# Designing a nanobody against a DUF7448 domain-containing protein

Target, a DUF7448 domain-containing protein: MINYGTKEQLKEQLLYKRIIKWAGDCLELEDGTIVTIEESEQDCCASAGGEFKDVKLDAVITDVEFGELEVVEGDEDFGEYSMRNTVTLYHNQNPIAIADCEADAGNGGYYYSVCSLVIKNVHYKVVEA

Starting nanobody, numbered sequentially along the chain: QWQLVESGGGLVQAGGSLRLSCTASGFTLSSYRVGWYRQTAGNEREWVAFILLDDWIVVADSVKGRFTISRDNAKNTVYLQMNSLKPEDTAVYYCAAREYGKRETSWGQGTPVTVSS

Computed backbone of the complex, before any changes:
């Protein structure tokens, strides 16, 4: 069973640490903590994933905010869609990293996927479809 | 057809070593995030090690200092060198690749590793 954590637990892992390295879907924090974006669950042809964007190195994380769910790629007449959400890391009021995540429900919208941030094998769900 | 094929798994005594290989056909690994995951019975897959662009290597805490990952672009292959193996390392090991900017992950079929005490 996947170990899903809470938003508070995610904040505890991230707050007051500097981002020292990143590429694509992976961040390294100053204490060696690795944050990845992972497909936590998927069925059939559905998929989920994401990347970090706008990353500022050596800035201290002072806040973590989840965005709002958004329908992205949707032809509602054919039952195709993706859901998008973000998790933004802030230094004060300035964004210093954005986890840009998507999940789709596969062919015809019949299936299922979940995108999460993962730290130490705990999954923090960002978006599902 | 795009494939990832793992090899090198098997039975080994605790303290021993194995080297896993992951070879891609149909696509070029050098533009992908490539890594190893493992799965024990009744549990979810967990990541083990990744090799990213510019040969940035990240390794899970549970295997740090014991496992190393490397890439040979000429052979389109990524390796996982597993040293000082413990019974807790017993799992099916999967190679996975994801192209940067894409959401879909390509998975291998897995190679079993058993570490006996």
């Amino acid at each position: 069973m996947i170990n899903y954590g809470t938003k508070e637990q995610l904040k505890e892992q991230l707050l007051y640490k500097r981002i020292i390295k990143w590429a694509g879907d992976c961040l390294e924090l100053e204490d060696g903590t690795i944050v990845t974006i992972e497909e936590s669950e998927q069925d059939c042809c559905a998929s989920a994933g994401g990347e970090f964007k706008d990353v500022k190195l050596d800035a201290v994380i002072t806040d973590v905010e989840f965005g709002e769910l958004e329908v992205v790629e949707g032809d509602e007449d054919f039952g195709e869609y993706s859901m998008r959400n973000t998790v933004t890391l802030y230094h004060n009021q300035n964004p210093i990293a954005i986890a840009d995540c998507e999940a789709d429900a596969g062919n015809g919208g019949y299936y299922y996927s979940v995108c999460s941030l993962v730290i130490k094998n705990v999954h923090y769900k960002v978006v599902e479809a | 057809q795009w494939q990832l094929v793992e090899s090198g798994g098997g039975l080994v005594q605790a303290g021993g070593s194995l080297r896993l290989s992951c070879t891609a056909s149909g696509f070029t690994l050098s533009s992908y995030r490539v890594g190893w995951y493992r799965q024990t019975a009744g549990n979810e897959r967990e990541w083990v090690a990744f090799i990213l662009l510019d040969d940035w290597i990240v390794v899970a805490d549970s295997v740090k200092g014991r496992f190393t990952i490397s890439r040979d672009n000429a052979k389109n292959t990524v390796y996982l060198q597993m040293n000082s193996l413990k019974p807790e390392d017993t799992a099916v090991y999967y190679c996975a690749a994801r192209e940067y900017g894409k959401r879909e992950t390509s998975w291998g079929q897995g190679t079993p590793v058993t570490v006996s005490s």

All structures and outcomes here are computed predictions, untested by experiment.

## W56L

The first change replaces the binder's Trp56, in CDR2, with leucine. The starting design has no reliable pose, so its contacts are unknown. Once W56L is introduced, the predicted interaction weakens. The variant cannot be placed reliably either, leaving no contacts to explain the loss.

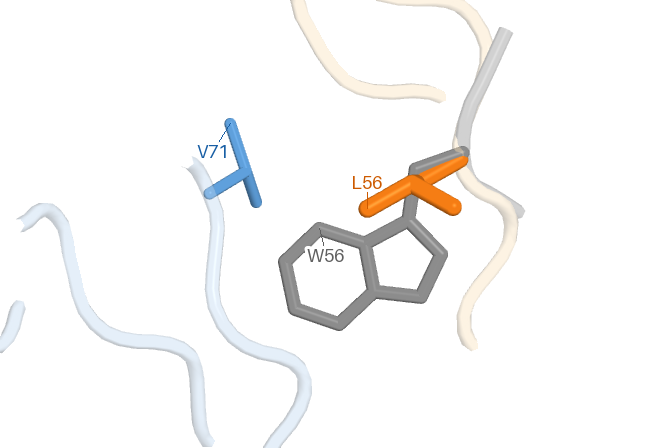
W56L near target Val71, with the old side chain gray, the new one orange and target residues blue. Dashes in these pictures mark polar contacts in a single prediction; the text counts only contacts that most of the models share.

## F50Y and L52V

Two CDR2 residues with unknown contacts change together: Phe50 gains a hydroxyl and Leu52 shortens to valine. This binder is predicted to be looser than the start. Its placement remains uncertain, and either change could be responsible.

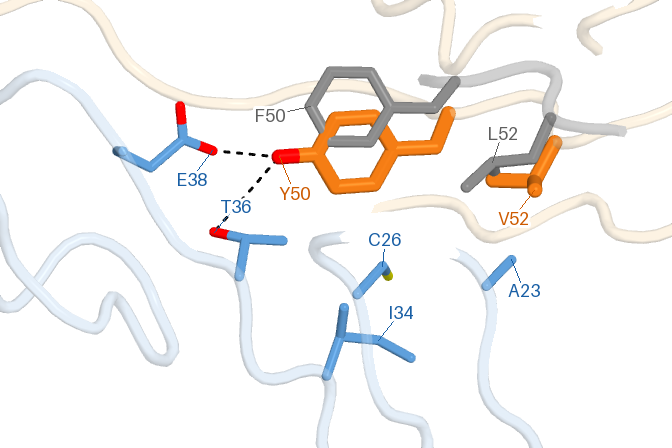
F50Y and L52V with target Ala23, Cys26, Ile34, Thr36 and Glu38.

## W56V

The binder's Trp56 now becomes valine, a small, branched residue. With W56V, the complex is expected to form less readily. There is still no dependable pose, but the leucine and valine results together suggest that a smaller hydrophobic group cannot replace the broad indole ring.

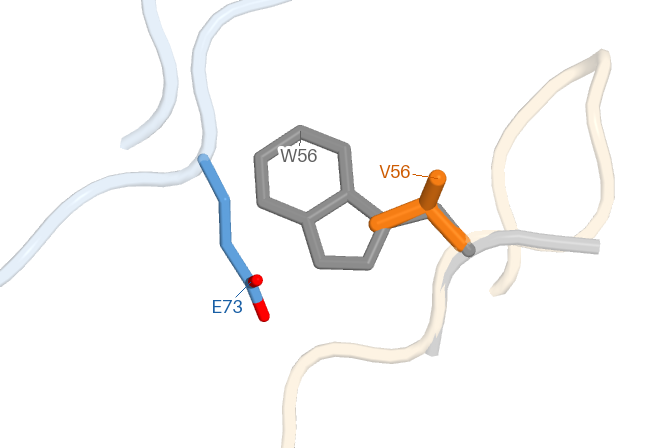
W56V near target Glu73.

## R103S

In CDR3, Arg103, whose partners are unknown, gives way to a small, neutral serine. The predicted outcome is a decline in binding, with no reliable structure to show why. The start remains the best design so far.

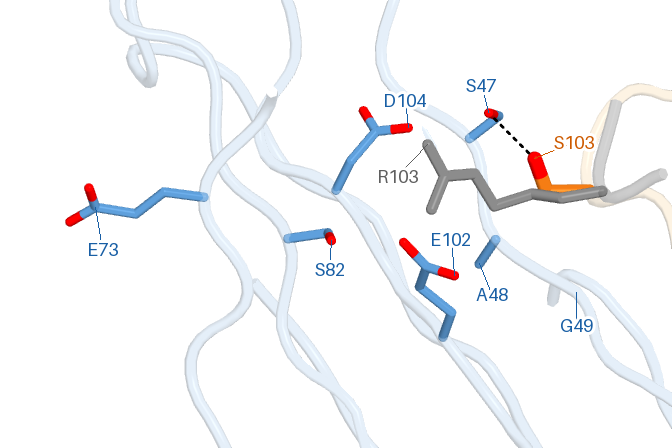
R103S with target Ser47, Gly49, Glu102 and Asp104.

## R98K and R103L

This variant turns CDR3's Arg98 into lysine and Arg103 into leucine, again without known starting contacts. It brings a gain in predicted affinity, and both changes carry forward.

A clear pose emerges. Lys98 forms a salt bridge with target Asp25 and a hydrogen bond to the backbone of target Gly50, while Leu103 rests against target Gly49 and Glu102. Charge pairing and nonpolar packing may both help, but their contributions cannot be separated.

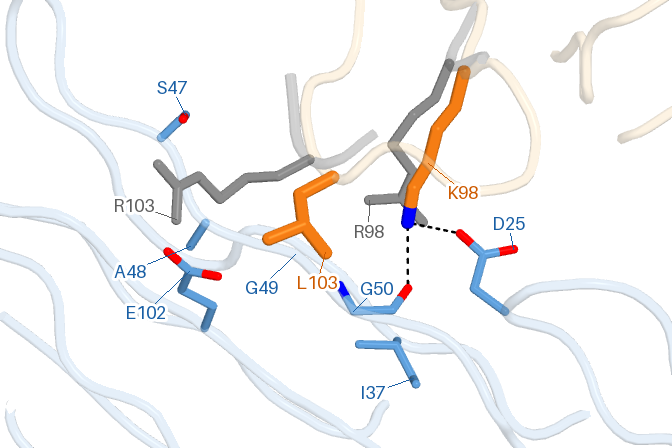
R98K and R103L with target Asp25, Gly49, Gly50 and Glu102.

## R33I and L52V

Arg33 in CDR1 becomes isoleucine, and Leu52 becomes valine. The arginine forms salt bridges with target Asp25 and Glu38, and the leucine touches target Cys26. In this variant, predicted recognition of the target is far poorer, and the pose becomes uncertain. Lost charge pairing is a plausible cause, though shortening Leu52 may contribute.

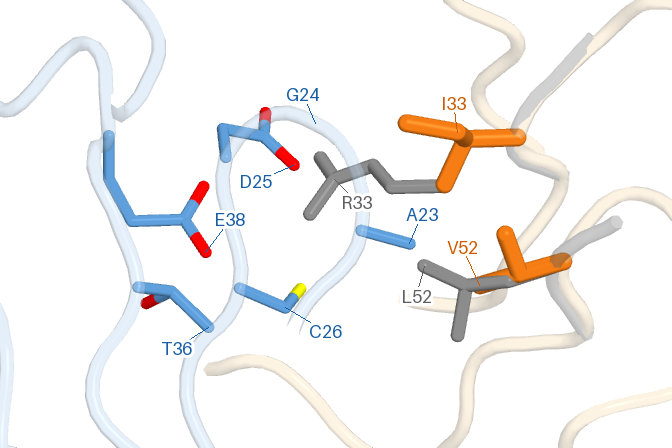
R33I and L52V with target Ala23, Asp25, Cys26 and Glu38.

## W56R

Arginine replaces the binder's Trp56, which lies across target Lys21, Trp22, Ala23, Cys26 and Glu28. Once W56R is introduced, the modelled interaction weakens sharply, and no reliable pose remains. As with leucine and valine, the likely problem is the loss of a large, flat ring that covers these strands.

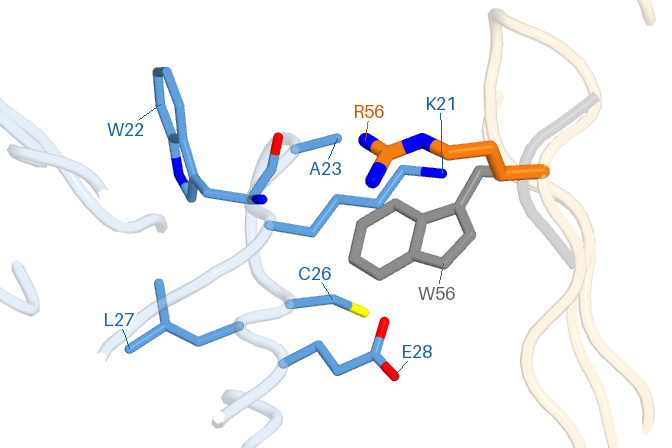
W56R with target Lys21, Trp22, Ala23, Cys26 and Glu28.

## E104R

Glu104 in CDR3, which has no consistent target partner, reverses its charge by becoming arginine. The binder is predicted to be tighter than the best design so far, so E104R stays. Arg104 makes no lasting contact either, so direct contacts do not explain the gain. A positive charge may simply suit this acidic target better.

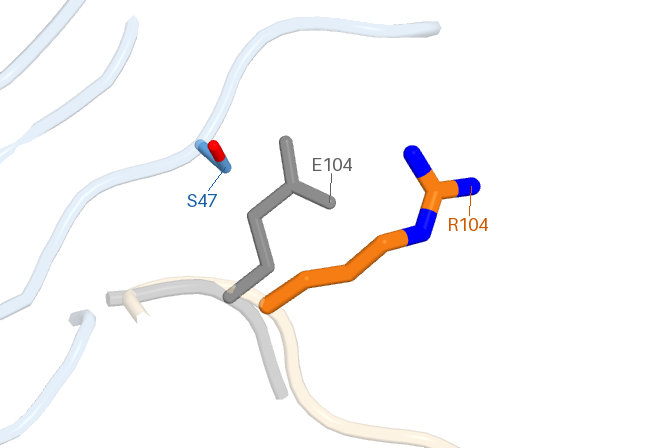
E104R near target Ser47.

## L53R

Leu53 in CDR2, also without a steady partner, becomes arginine. With L53R, the complex is expected to form much more readily, and this becomes the best design so far.

Arg53 sits against target Ala23, and CDR3 gains contacts too. Leu103 makes a backbone-to-backbone hydrogen bond with target Gly50, and Arg104 touches and hydrogen-bonds to target Ser47. The benefit may therefore come from better seating of the whole binder.

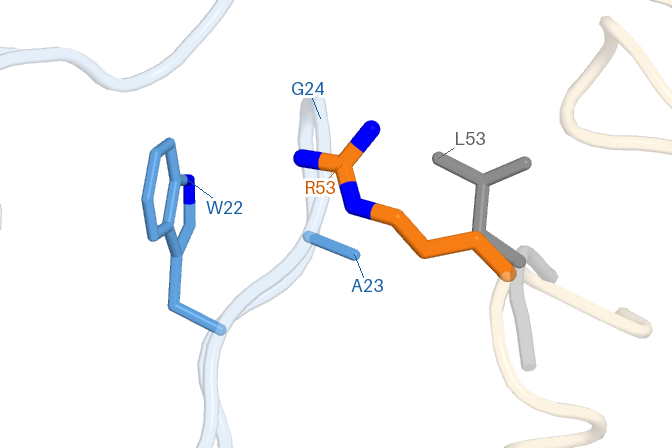
L53R with target Trp22, Ala23 and Gly24.

## V58F

Val58 in CDR2, which leans on target Ile34, grows into phenylalanine. The predicted outcome is a steep decline in binding. The binder no longer has a clear placement, suggesting that the ring is too bulky for this spot.

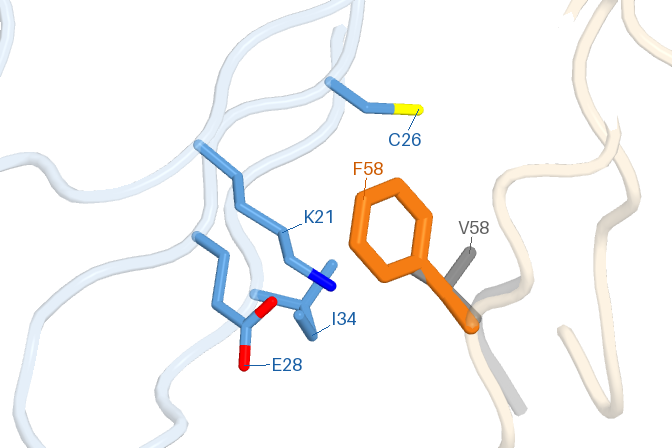
V58F with target Lys21, Cys26, Glu28 and Ile34.

## K98N and L103D

The binder's Lys98 becomes asparagine and Leu103 becomes aspartate. The lysine bonds to target Asp25 and Gly50, while the leucine lies against target Gly50 and Glu102. The variant shows a large loss of predicted affinity and has no trustworthy pose. Asparagine cannot keep the salt bridge, and aspartate may repel Glu102, so either could be at fault.

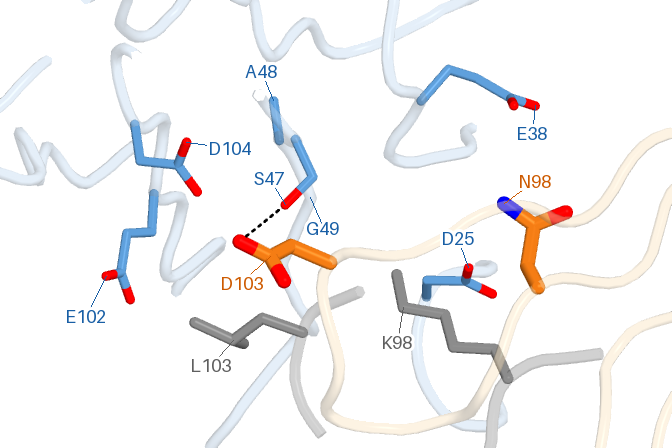
K98N and L103D with target Asp25, Glu38, Gly49 and Glu102.

## L52G and L103Q

Glycine replaces Leu52, which touches target Ala23 and Cys26, and glutamine replaces Leu103, beside target Gly50 and Glu102. In this variant, modelled recognition is much poorer, and the pose is unresolved. Both changes remove hydrophobic surface, and glycine may also loosen CDR2, but their shares of the loss are unknown.

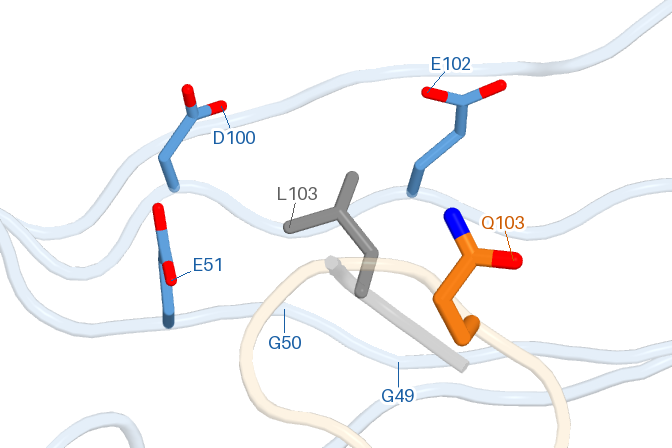
L103Q with target Gly49, Gly50, Glu51, Asp100 and Glu102.

## R104E

The binder's Arg104 returns to glutamate. In the best design so far, it hydrogen-bonds to target Ser47 and forms salt bridges with target Glu102 and Asp104. Once R104E is introduced, the predicted interaction weakens.

Glu104 finds no stable partner. The backbone bond from Leu103 to target Gly50 also disappears, as does the salt bridge from framework Arg45 to target Glu39. This agrees with E104R and suggests that the acidic patch favors a positive neighbor.

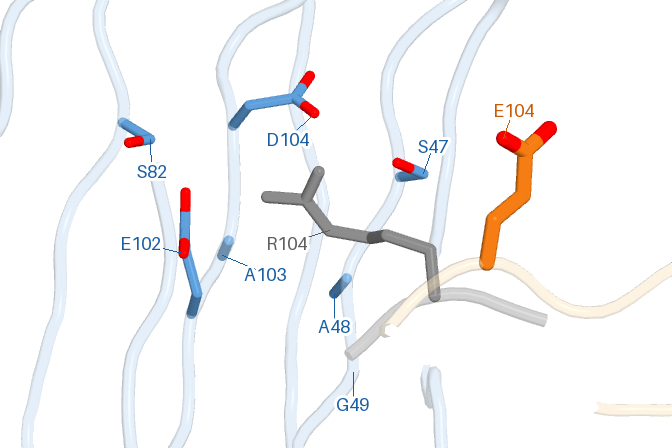
R104E with target Ser47, Glu102 and Asp104.

## R33Y

Tyrosine replaces the binder's Arg33, which pairs with target Asp25. This binder is predicted to be far looser than the best design so far, and it cannot be placed with confidence. Because this change stands alone, it points to Arg33 itself, probably for a charge that neither tyrosine nor isoleucine supplies.

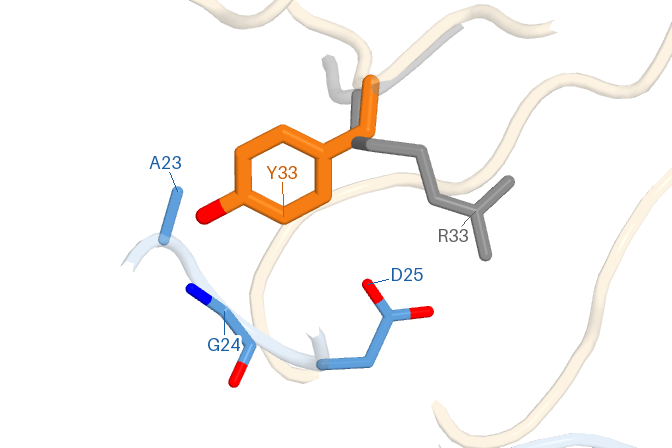
R33Y with target Ala23, Gly24 and Asp25.

## L52T and R53S

In CDR2, Leu52 becomes threonine and Arg53 becomes serine. Both old residues touch target Ala23, and the leucine also reaches Cys26. With these changes, the complex is expected to form much less readily.

Thr52 keeps only Ala23, and Ser53 has no regular contact. Although Arg33 gains a salt bridge to target Glu38, framework contacts with target Thr36 and Glu39 vanish, along with Leu103's backbone bond. One or both shorter side chains may let the binder shift.

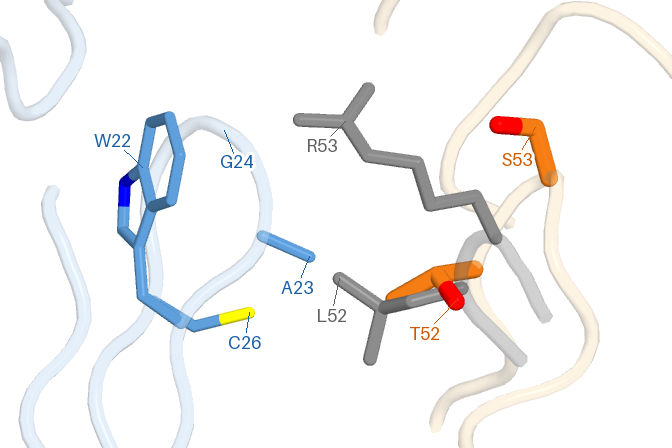
L52T and R53S with target Trp22, Ala23, Gly24 and Cys26.

## V58M

The binder's Val58, next to target Ile34, lengthens to methionine. The predicted outcome is a decline in binding. Met58 reaches both Ile34 and Cys26 on the target, but framework Trp47 loses touch with target Thr36. Space seems limited here, and methionine's flexibility may explain why it costs less than phenylalanine.

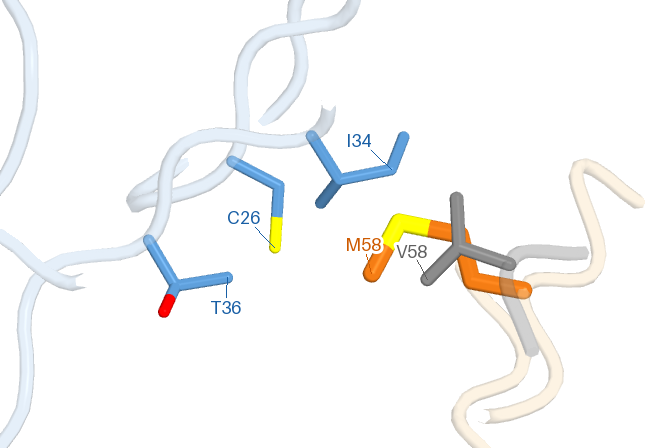
V58M with target Cys26, Ile34 and Thr36.

## L52D

Aspartate replaces the binder's Leu52, which covers target Ala23 and Cys26. The variant shows a large loss of predicted affinity and has no dependable pose. Burying a charge against this nonpolar patch is probably costly, especially near target Asp25.

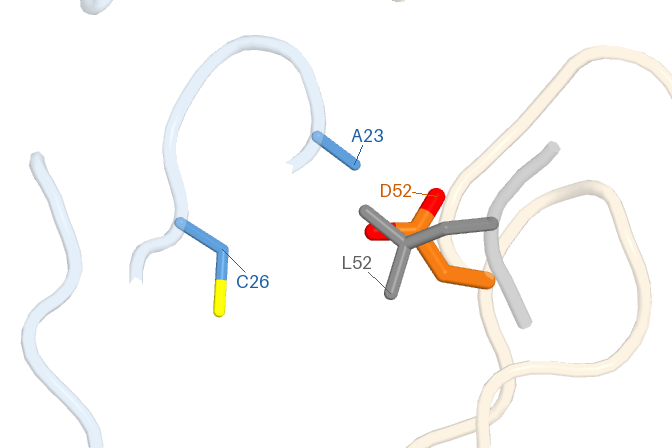
L52D with target Ala23 and Cys26.

## The overall best design

The best design carries L53R, R98K, R103L and E104R. It is predicted to bind far better than the start, with a confidently modelled interface.

Its sequence: QWQLVESGGGLVQAGGSLRLSCTASGFTLSSYRVGWYRQTAGNEREWVAFILRDDWIVVADSVKGRFTISRDNAKNTVYLQMNSLKPEDTAVYYCAAKEYGKLRTSWGQGTPVTVSS

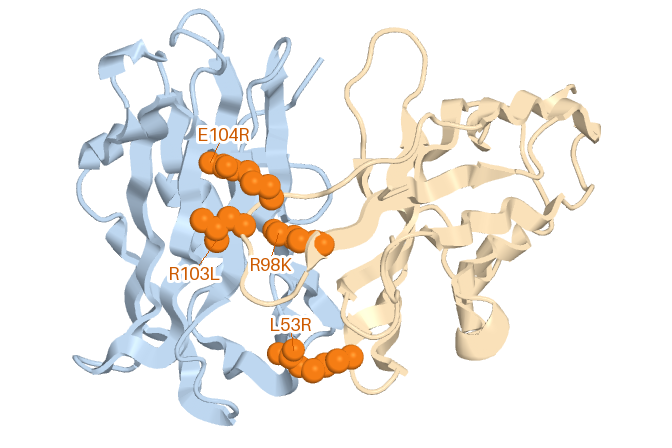
The final complex, with the target pale blue, the binder pale orange and side chains that differ from the start as orange spheres.

## What this target wants from a binder

The predictions favor positive side chains facing the target's acidic residues. The binder's Arg33 and Lys98 pair with target Asp25, and Arg104 pairs with target Glu102 and Asp104. Arginine is also strongly favored over leucine at binder position 53, although it touches target Ala23 without forming a salt bridge.

They also favor well-fitted hydrophobic groups in CDR2: broad Trp56 across the target strands around Ala23 and Cys26, Leu52 on the same patch, and compact Val58 against target Ile34. In CDR3, Leu103 lies along target Gly50 and bonds to its backbone, though its benefit is never separated from that of Lys98.

The framework takes part too, with Tyr37, Arg45 and Trp47 meeting the target strand from Ile34 to Glu39, but no variant tests these positions.

On the binder, the predictions argue against negative charge at 52 or 104, extra bulk at 58, and giving up Arg33 or Trp56. Polar replacements for Leu103 also look unfavorable, though that evidence comes only from paired changes.